The DUF6504 domain-containing protein from a Bacillota bacterium posed a problem of mixed chemistry. Its site combined a strand offering backbone hydrogen bonds, hydrophobic side chains to cover, and nearby charges of both signs. All structures and changes in binding described here were computed, not measured.

Target: MVEKIDEPVDVMAAFFGGRLVPRLFKWHGRRYAVKEVTSMWTDLEGQFRRYFYAVTTDAPNLYELVFSTKDLRWLLIKIYFD

Starting minibinder, 87 residues: QIIKFDKEFVRALIEEAAKAKIKELYIIKEDPSDLSDKEFKEIVEKMNKKGRDKDVLFIFIPKDEDKEFQRETIEAAKEVIREARKQ

Structure prediction before any mutation:
């Protein structure tokens, strides 16, 4: 059901109206268009906030992404399979 | 108006921003190994100062060499710009 990935991914994101939203990411040569952010939460890593996103895409699974304000990098941390 | 962008990658985004009358468009291509602490702090400061402004949009584009992915990121960014106009 759930696979832990913890790998860097390339993400196109937009920051508008005080919200950062991922729109497109690439993992293992495949591109994923974000359809919906179903959940969003944050934590702190030291003084730097991390933003977590559970997203649906044009693929069947749910993807969990994190953005770190420490280094402006994205990770794919989990895939939820049905 | 546009304050910071990567010209090679962003010509089409500039055109869409002009159509949408976005006053400031920031396009950030980031490789953490290339950032100084000063550059990073400047980006964060601008986001904190201007990030709630309806006329200001930040787009973060990964440094990926895949031409197809680059095209898709540009198209997704155009869509974001068009959506911002509707707000």
């Amino acid at each position: 059901m759930v696979e832990k990935i913890d790998e860097p991914v390339d993400v196109m994101a937009a920051f508008f109206g005080g919200r950062l939203v991922p729109r497109l990411f690439k993992w293992h040569g495949r591109r994923y268009a974000v359809k919906e952010v179903t959940s969003m939460w944050t934590d702190l890593e030291g003084q730097f906030r991390r933003y977590f996103y559970a997203v649906t895409t044009d693929a069947p699974n749910l993807y969990e992404l994190v953005f770190s304000t420490k280094d402006l990098r994205w990770l794919l941390i989990k895939i939820y399979f049905d | 108006q546009i304050i910071k962008f990567d010209k090679e990658f962003v010509r089409a985004l500039i055109e869409e921003a002009a159509k949408a009358k976005i006053k400031e468009l920031y396009i950030i291509k980031e490789d953490p190994s290339d950032l100084s602490d000063k550059e990073f702090k400047e980006i964060v400061e601008k986001m904190n100062k201007k990030g709630r402004d309806k006329d200001v949009l930040f787009i973060f584009i990964p440094k990926d060499e895949d031409k197809e992915f680059q095209r898709e990121t540009i198209e997704a960014a155009k869509e974001v710009i068009r959506e911002a106009r509707k707000q």

In this first reference, the binder's second strand paired with target Ala13 and Phe15, its second helix met target Phe15 and Leu72, and its third helix lay across target Met12, Leu24 and Phe16. Each candidate swapped binder residues in the reference, the best design to that point.

## Candidate 1

Where arginine 52 was swapped to serine, predicted affinity was about preserved. Both loop residues only grazed target Gly17 and Gly18, suggesting that the long, charged side chain contributed little. The reference stayed.

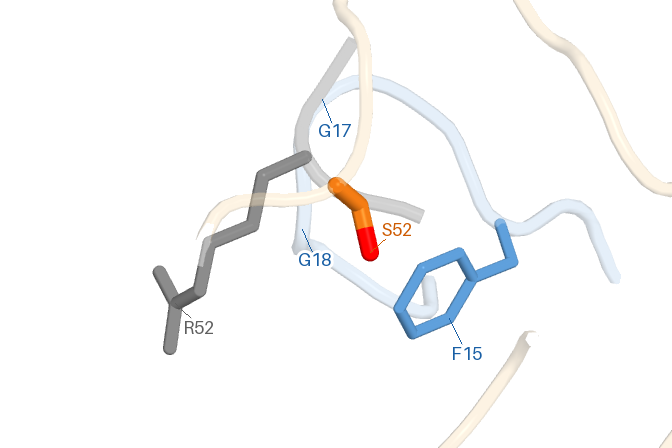
Arginine 52 to serine near target Phe15, Gly17 and Gly18, with the old side chain gray, the new orange and the target blue. Each close-up shows one of several predicted models, with close polar atoms joined by dashes; the text goes by what most predictions agree on, which may be fewer bonds.

## Candidate 2

The form with phenylalanine 40 to tryptophan, aspartate 66 to serine and glutamate 79 to proline performed far worse than the reference in the model. No reliable pose emerged, and it was dropped. Binder Phe40 had rested on target Leu72, Asp66 had formed salt bridges with target Lys26 and Arg31, and Glu79 had brushed target Arg23. Added bulk, lost charge pairing or a proline disrupting the third helix could each have been responsible.

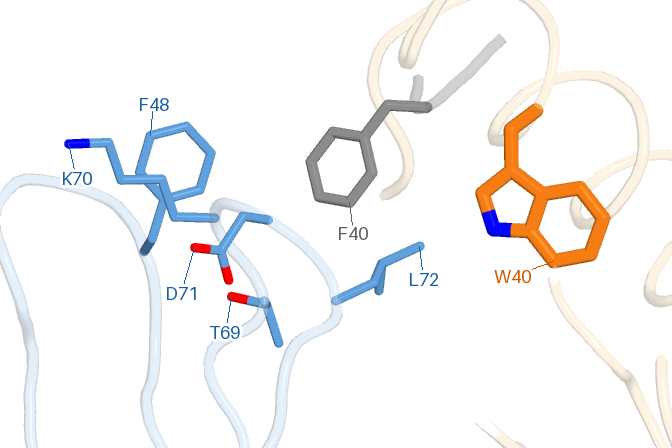
Phenylalanine 40 to tryptophan, overlaid on the earlier pose near target Asp71 and Leu72.

## Candidate 3

With glutamate 30 to arginine, candidate and reference were predicted to bind about the same. Binder Glu30, in a loop, had no steady target contact. Arginine reached target Leu72 without evident benefit and was not kept.

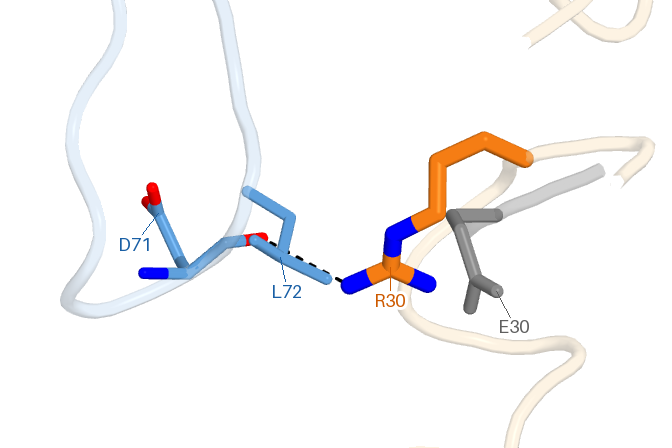
Glutamate 30 to arginine beside target Asp71 and Leu72.

## Candidate 4

Per the model, glutamine 70 to aspartate probably boosted affinity. The glutamine, in the third helix, had no lasting contact, whereas aspartate formed a salt bridge with target Arg31. Binder Thr73 gained a hydrogen bond to that arginine, and binder Ile59 and Ile61 settled against target Met12. Binder Asp66 lost its salt bridges, but binder Asp64 no longer sat near the like-charged target Asp10. Better charge placement and packing plausibly outweighed the loss. This became the reference.

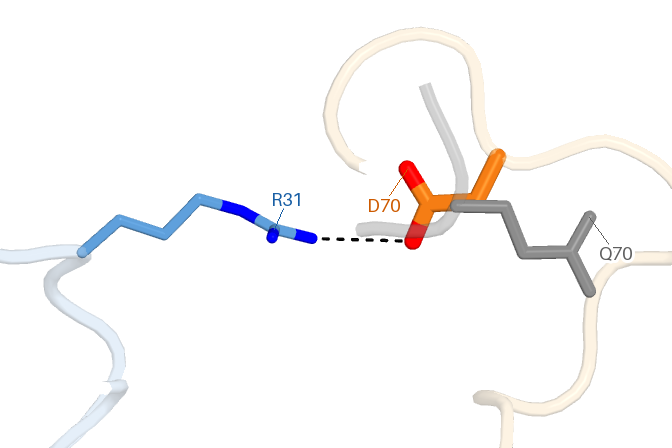
Glutamine 70 to aspartate with target Arg31, the old binder overlaid on the new pose.

## Candidate 5

With arginine 85 to lysine, the modelled interaction lost strength against the reference. Both residues lay against target Phe16 from the end of the third helix, though arginine's flat guanidinium may suit an aromatic ring better. Binder Asp31 also came near target Asp10, a possible repulsion. Arginine stayed.

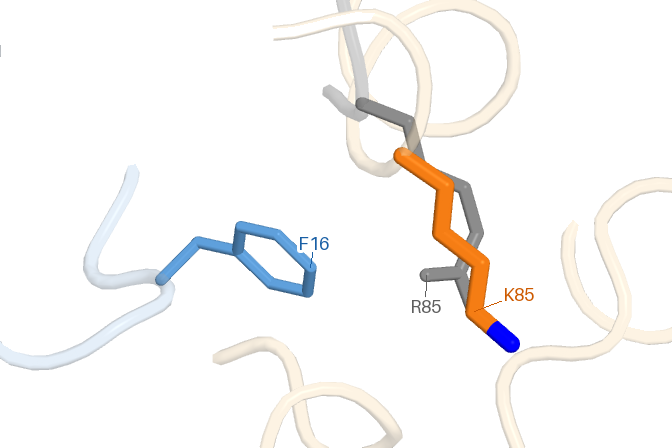
Arginine 85 to lysine against target Phe16.

## Candidate 6

Predicted affinity for arginine 52 to glycine was severely compromised. The slight contact with target Gly17 and Gly18 gave way to no dependable pose at all. Since serine had been tolerated, glycine perhaps loosened the loop where binder Gly51 hydrogen-bonded to the backbone of those glycines. The swap was discarded.

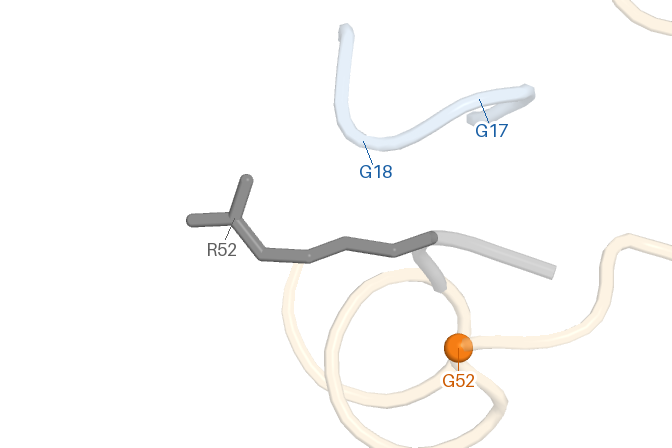
Arginine 52 to glycine, overlaid on the earlier pose near target Gly17 and Gly18.

## Candidate 7

Where isoleucine 2 went to valine, alanine 76 to leucine and alanine 84 to valine, predicted affinity climbed. Binder position 2 had no steady contact either way. In the third helix, Ala76 had touched target Met12, while Leu76 reached target Leu24. Ala84 had by now only skimmed target Phe16 and Arg23, while Val84 packed against Phe16. The larger side chains likely covered this hydrophobic surface better, although no swap was tested alone. All three entered the reference.

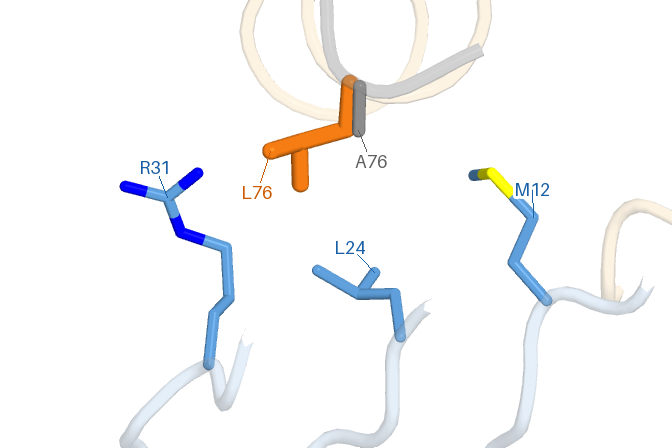
Alanine 76 to leucine among target Met12, Leu24 and Arg31.

## Candidate 8

The glutamate 30 to serine form was predicted to perform far worse than the reference, and was set aside. It had no trustworthy pose. Binder Glu30 had made no steady target contact, so the contacts did not explain the loss.

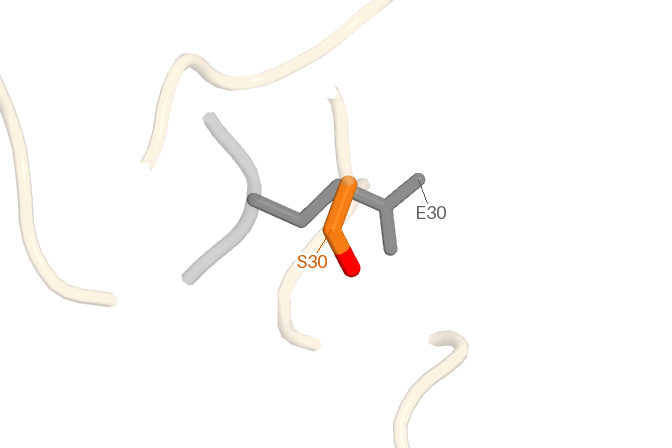
Glutamate 30 to serine, overlaid on the earlier pose, with no target residue close enough to draw.

## Candidate 9

Arginine 85 to lysine, set against the updated reference, was predicted to bind more weakly. Lysine again retained the contact with target Phe16, but this time binder Ile22 lost its own contact with that ring. Arginine, which stayed, may have better supported the packing there.

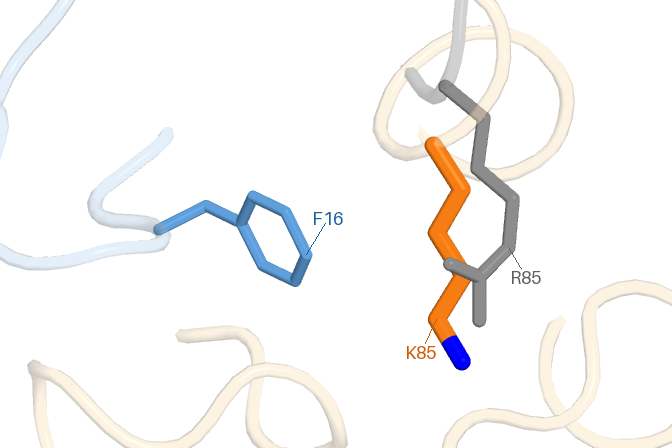
Arginine 85 to lysine beside target Phe16.

## Candidate 10

Per the model, serine 33 to aspartate probably lowered affinity sharply. Binder Ser33, in a loop, had nestled against target Leu72 and shared a backbone hydrogen bond with it. The variant yielded no credible pose and was dropped. A carboxylate may have been unwelcome beside that leucine and the acidic target Asp71.

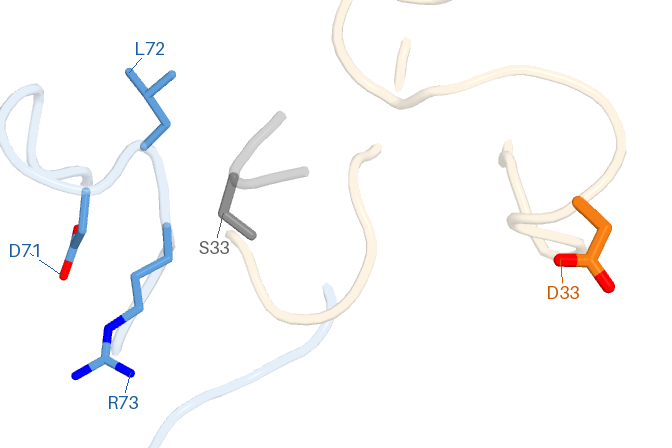
Serine 33 to aspartate, overlaid on the earlier pose near target Asp71, Leu72 and Arg73.

## Candidate 11

With phenylalanine 40 to lysine, the modelled interaction gained strength over the reference. From the second helix, phenylalanine had touched only target Leu72, while lysine lay against both Asp71 and Leu72. Its hydrocarbon stem and positive tip plausibly suited this greasy and acidic pair, though no salt bridge appeared. Binder Pro32, Ile43 and Leu57 gained contacts with target Arg73, Leu72 and Ala14 respectively, while binder Ile59 left target Met12. This became the reference.

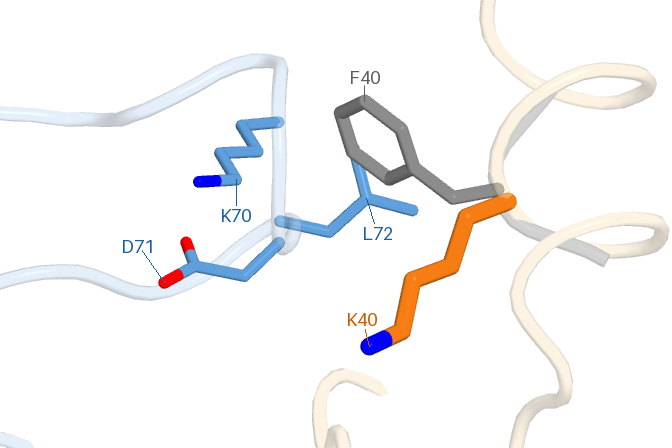
Phenylalanine 40 to lysine near target Lys70, Asp71 and Leu72, the old binder overlaid on the new pose.

## Candidate 12

Predicted affinity for glutamate 30 to serine, on this newer background, was badly compromised. Unlike the detached glutamate, serine grazed target Asp10, Val11 and Trp74. Binder Phe60 traded packing on target Ala13 for Phe67, binder Ile61 left target Met12, and binder Glu72 stopped packing against target Arg31. Given that arginine had been tolerated, a long side chain may have helped this loop hold the binder in register. Glutamate stayed.

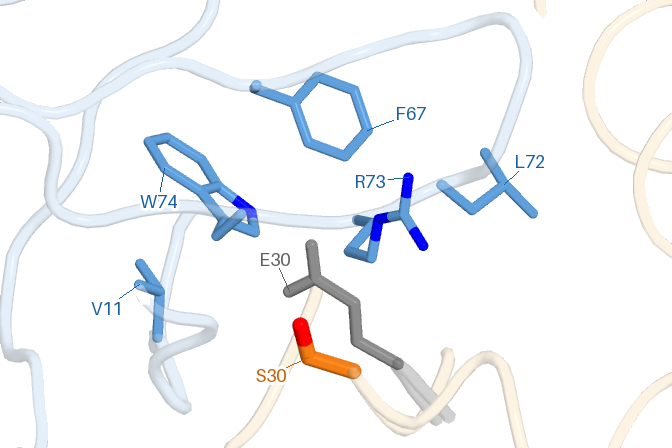
Glutamate 30 to serine near target Val11, Phe67 and Trp74.

## Candidate 13

Where aspartate 53 went to glutamate, lysine 54 to glutamate and phenylalanine 60 to tyrosine, predicted affinity fell steeply. In the binder loop, position 53 lost a faint contact with target Gly17, and position 54 still skimmed target Phe16. Tyr60 preserved phenylalanine's backbone bond to target Ala13 and its packing on Ala13 and Leu20. These small differences did not account for the result, though a buried hydroxyl or a more acidic loop might have been costly. None was kept.

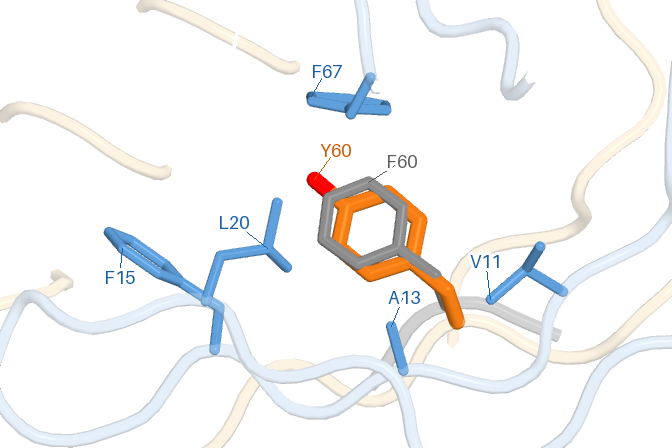
Phenylalanine 60 to tyrosine among target Ala13, Phe15 and Leu20.

## Candidate 14

The form with leucine 35 to isoleucine, arginine 52 to asparagine and leucine 57 to tyrosine fared far worse than the reference in the prediction. No reliable pose was found. Binder Leu35 and Arg52 had only brushed the target, whereas Leu57, on the pairing strand, had fitted against target Ala14 and Phe16. Crowding by tyrosine was one possible cause, but it was not isolated. The reference stood.

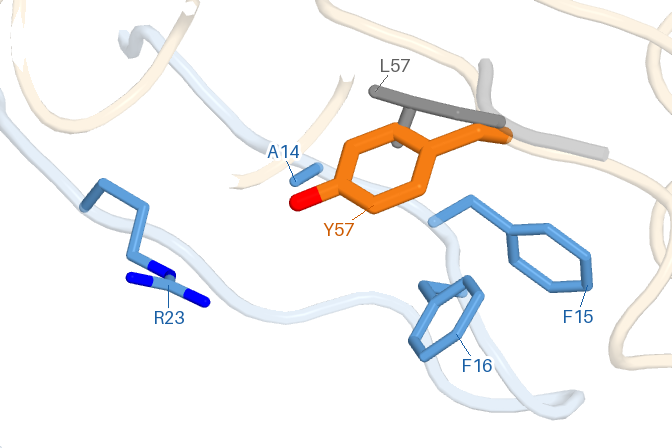
Leucine 57 to tyrosine near target Ala14, Phe16 and Arg23.

## Candidate 15

With glutamate 30 to lysine, lysine 40 to leucine and isoleucine 43 to leucine, the candidate was predicted to bind far more weakly. Binder Lys30 newly touched target Leu72 and hydrogen-bonded to the backbone of Asp71, but approached the like-charged Arg73. Both leucines kept their predecessors' contacts. Binder Phe69 gained target Leu24, while binder Phe60 lost its packing on target Ala13 and Leu20. Repulsion, the missing charge at position 40 or the unseated ring could each have contributed. All three swaps were dropped.

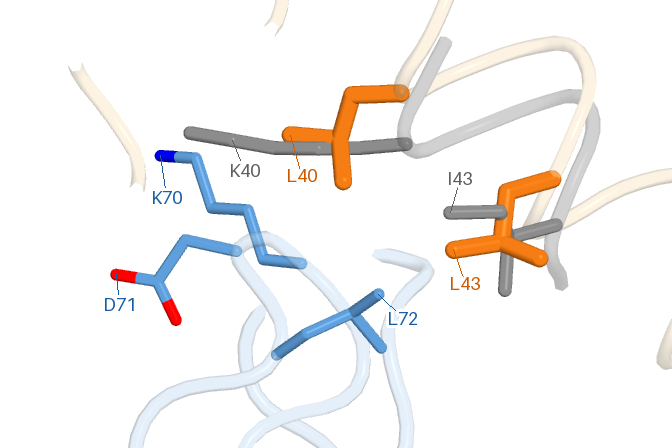
Lysine 40 to leucine and isoleucine 43 to leucine near target Lys70, Asp71 and Leu72.

## Candidate 16

Per the model, threonine 73 to aspartate probably left affinity about unchanged. The threonine, in the third helix, had by now only grazed target Met12, and aspartate formed salt bridges with target Lys26 and Arg31. The cost of stripping water from the charges may have offset them. Threonine stayed.

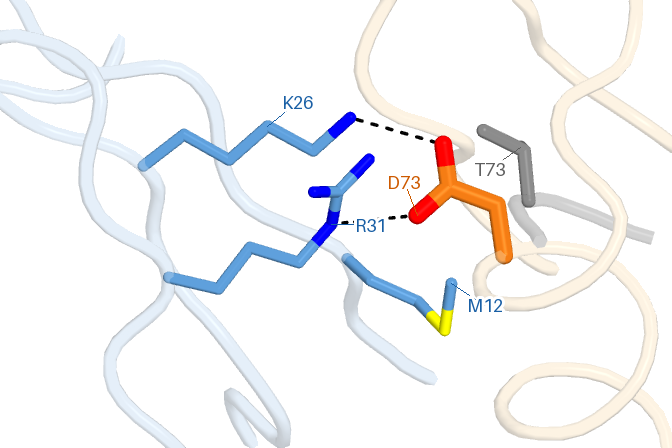
Threonine 73 to aspartate near target Met12, Lys26 and Arg31.

## Candidate 17

With isoleucine 3 to phenylalanine, the modelled interaction lost much of its strength. Binder Ile3 had no steady target contact, and the variant had no dependable pose. The contacts offered no explanation, though the ring might have disturbed the binder's own fold. It was not kept.

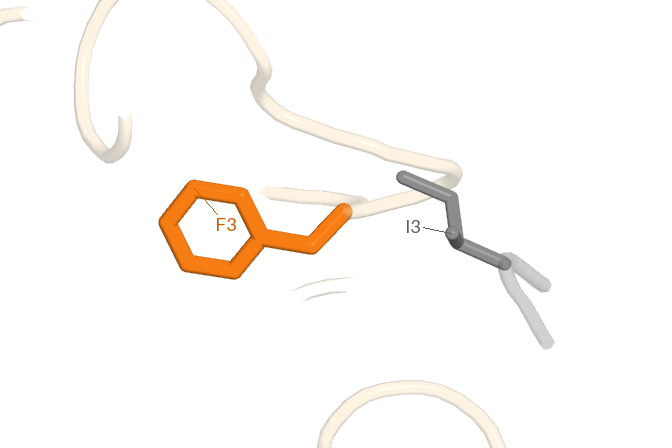
Isoleucine 3 to phenylalanine, overlaid on the earlier pose, with no target residue close enough to draw.

## The final design and the target's preferences

Candidate 11 was the best overall, carrying Val2, Lys40, Asp70, Leu76 and Val84. It was predicted to bind far better than the start, with a confidently modelled interface.

Final sequence: QVIKFDKEFVRALIEEAAKAKIKELYIIKEDPSDLSDKEKKEIVEKMNKKGRDKDVLFIFIPKDEDKEFDRETIELAKEVIREVRKQ

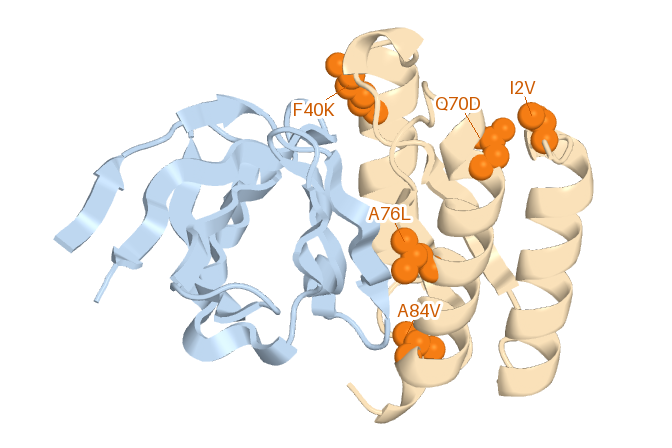
The final complex, target pale blue and binder pale orange, with side chains that differ from the start as orange spheres.

The predictions favored backbone bonds from binder Phe58 and Phe60 to target Phe15 and Ala13, and from binder Gly51 to target Gly17 and Gly18. Hydrophobic side chains surrounded these: binder Met47 on target Phe15, Phe60 on Leu20, Ile61, Leu76 and Val80 on Met12, and Leu57 and Val84 on Phe16, where arginine at binder position 85 outperformed lysine.

At the edges, they favored lysine at binder position 40 beside target Asp71 and Leu72, and acidic residues near target Arg31. Binder Glu72 held that salt bridge in the final model, where the one from Asp70 was no longer evident. A further acid at binder position 73 added no predicted benefit.

They disfavored glycine at binder position 52, serine at 30, aspartate at 33 and phenylalanine at 3, so even positions with little or no target contact needed care.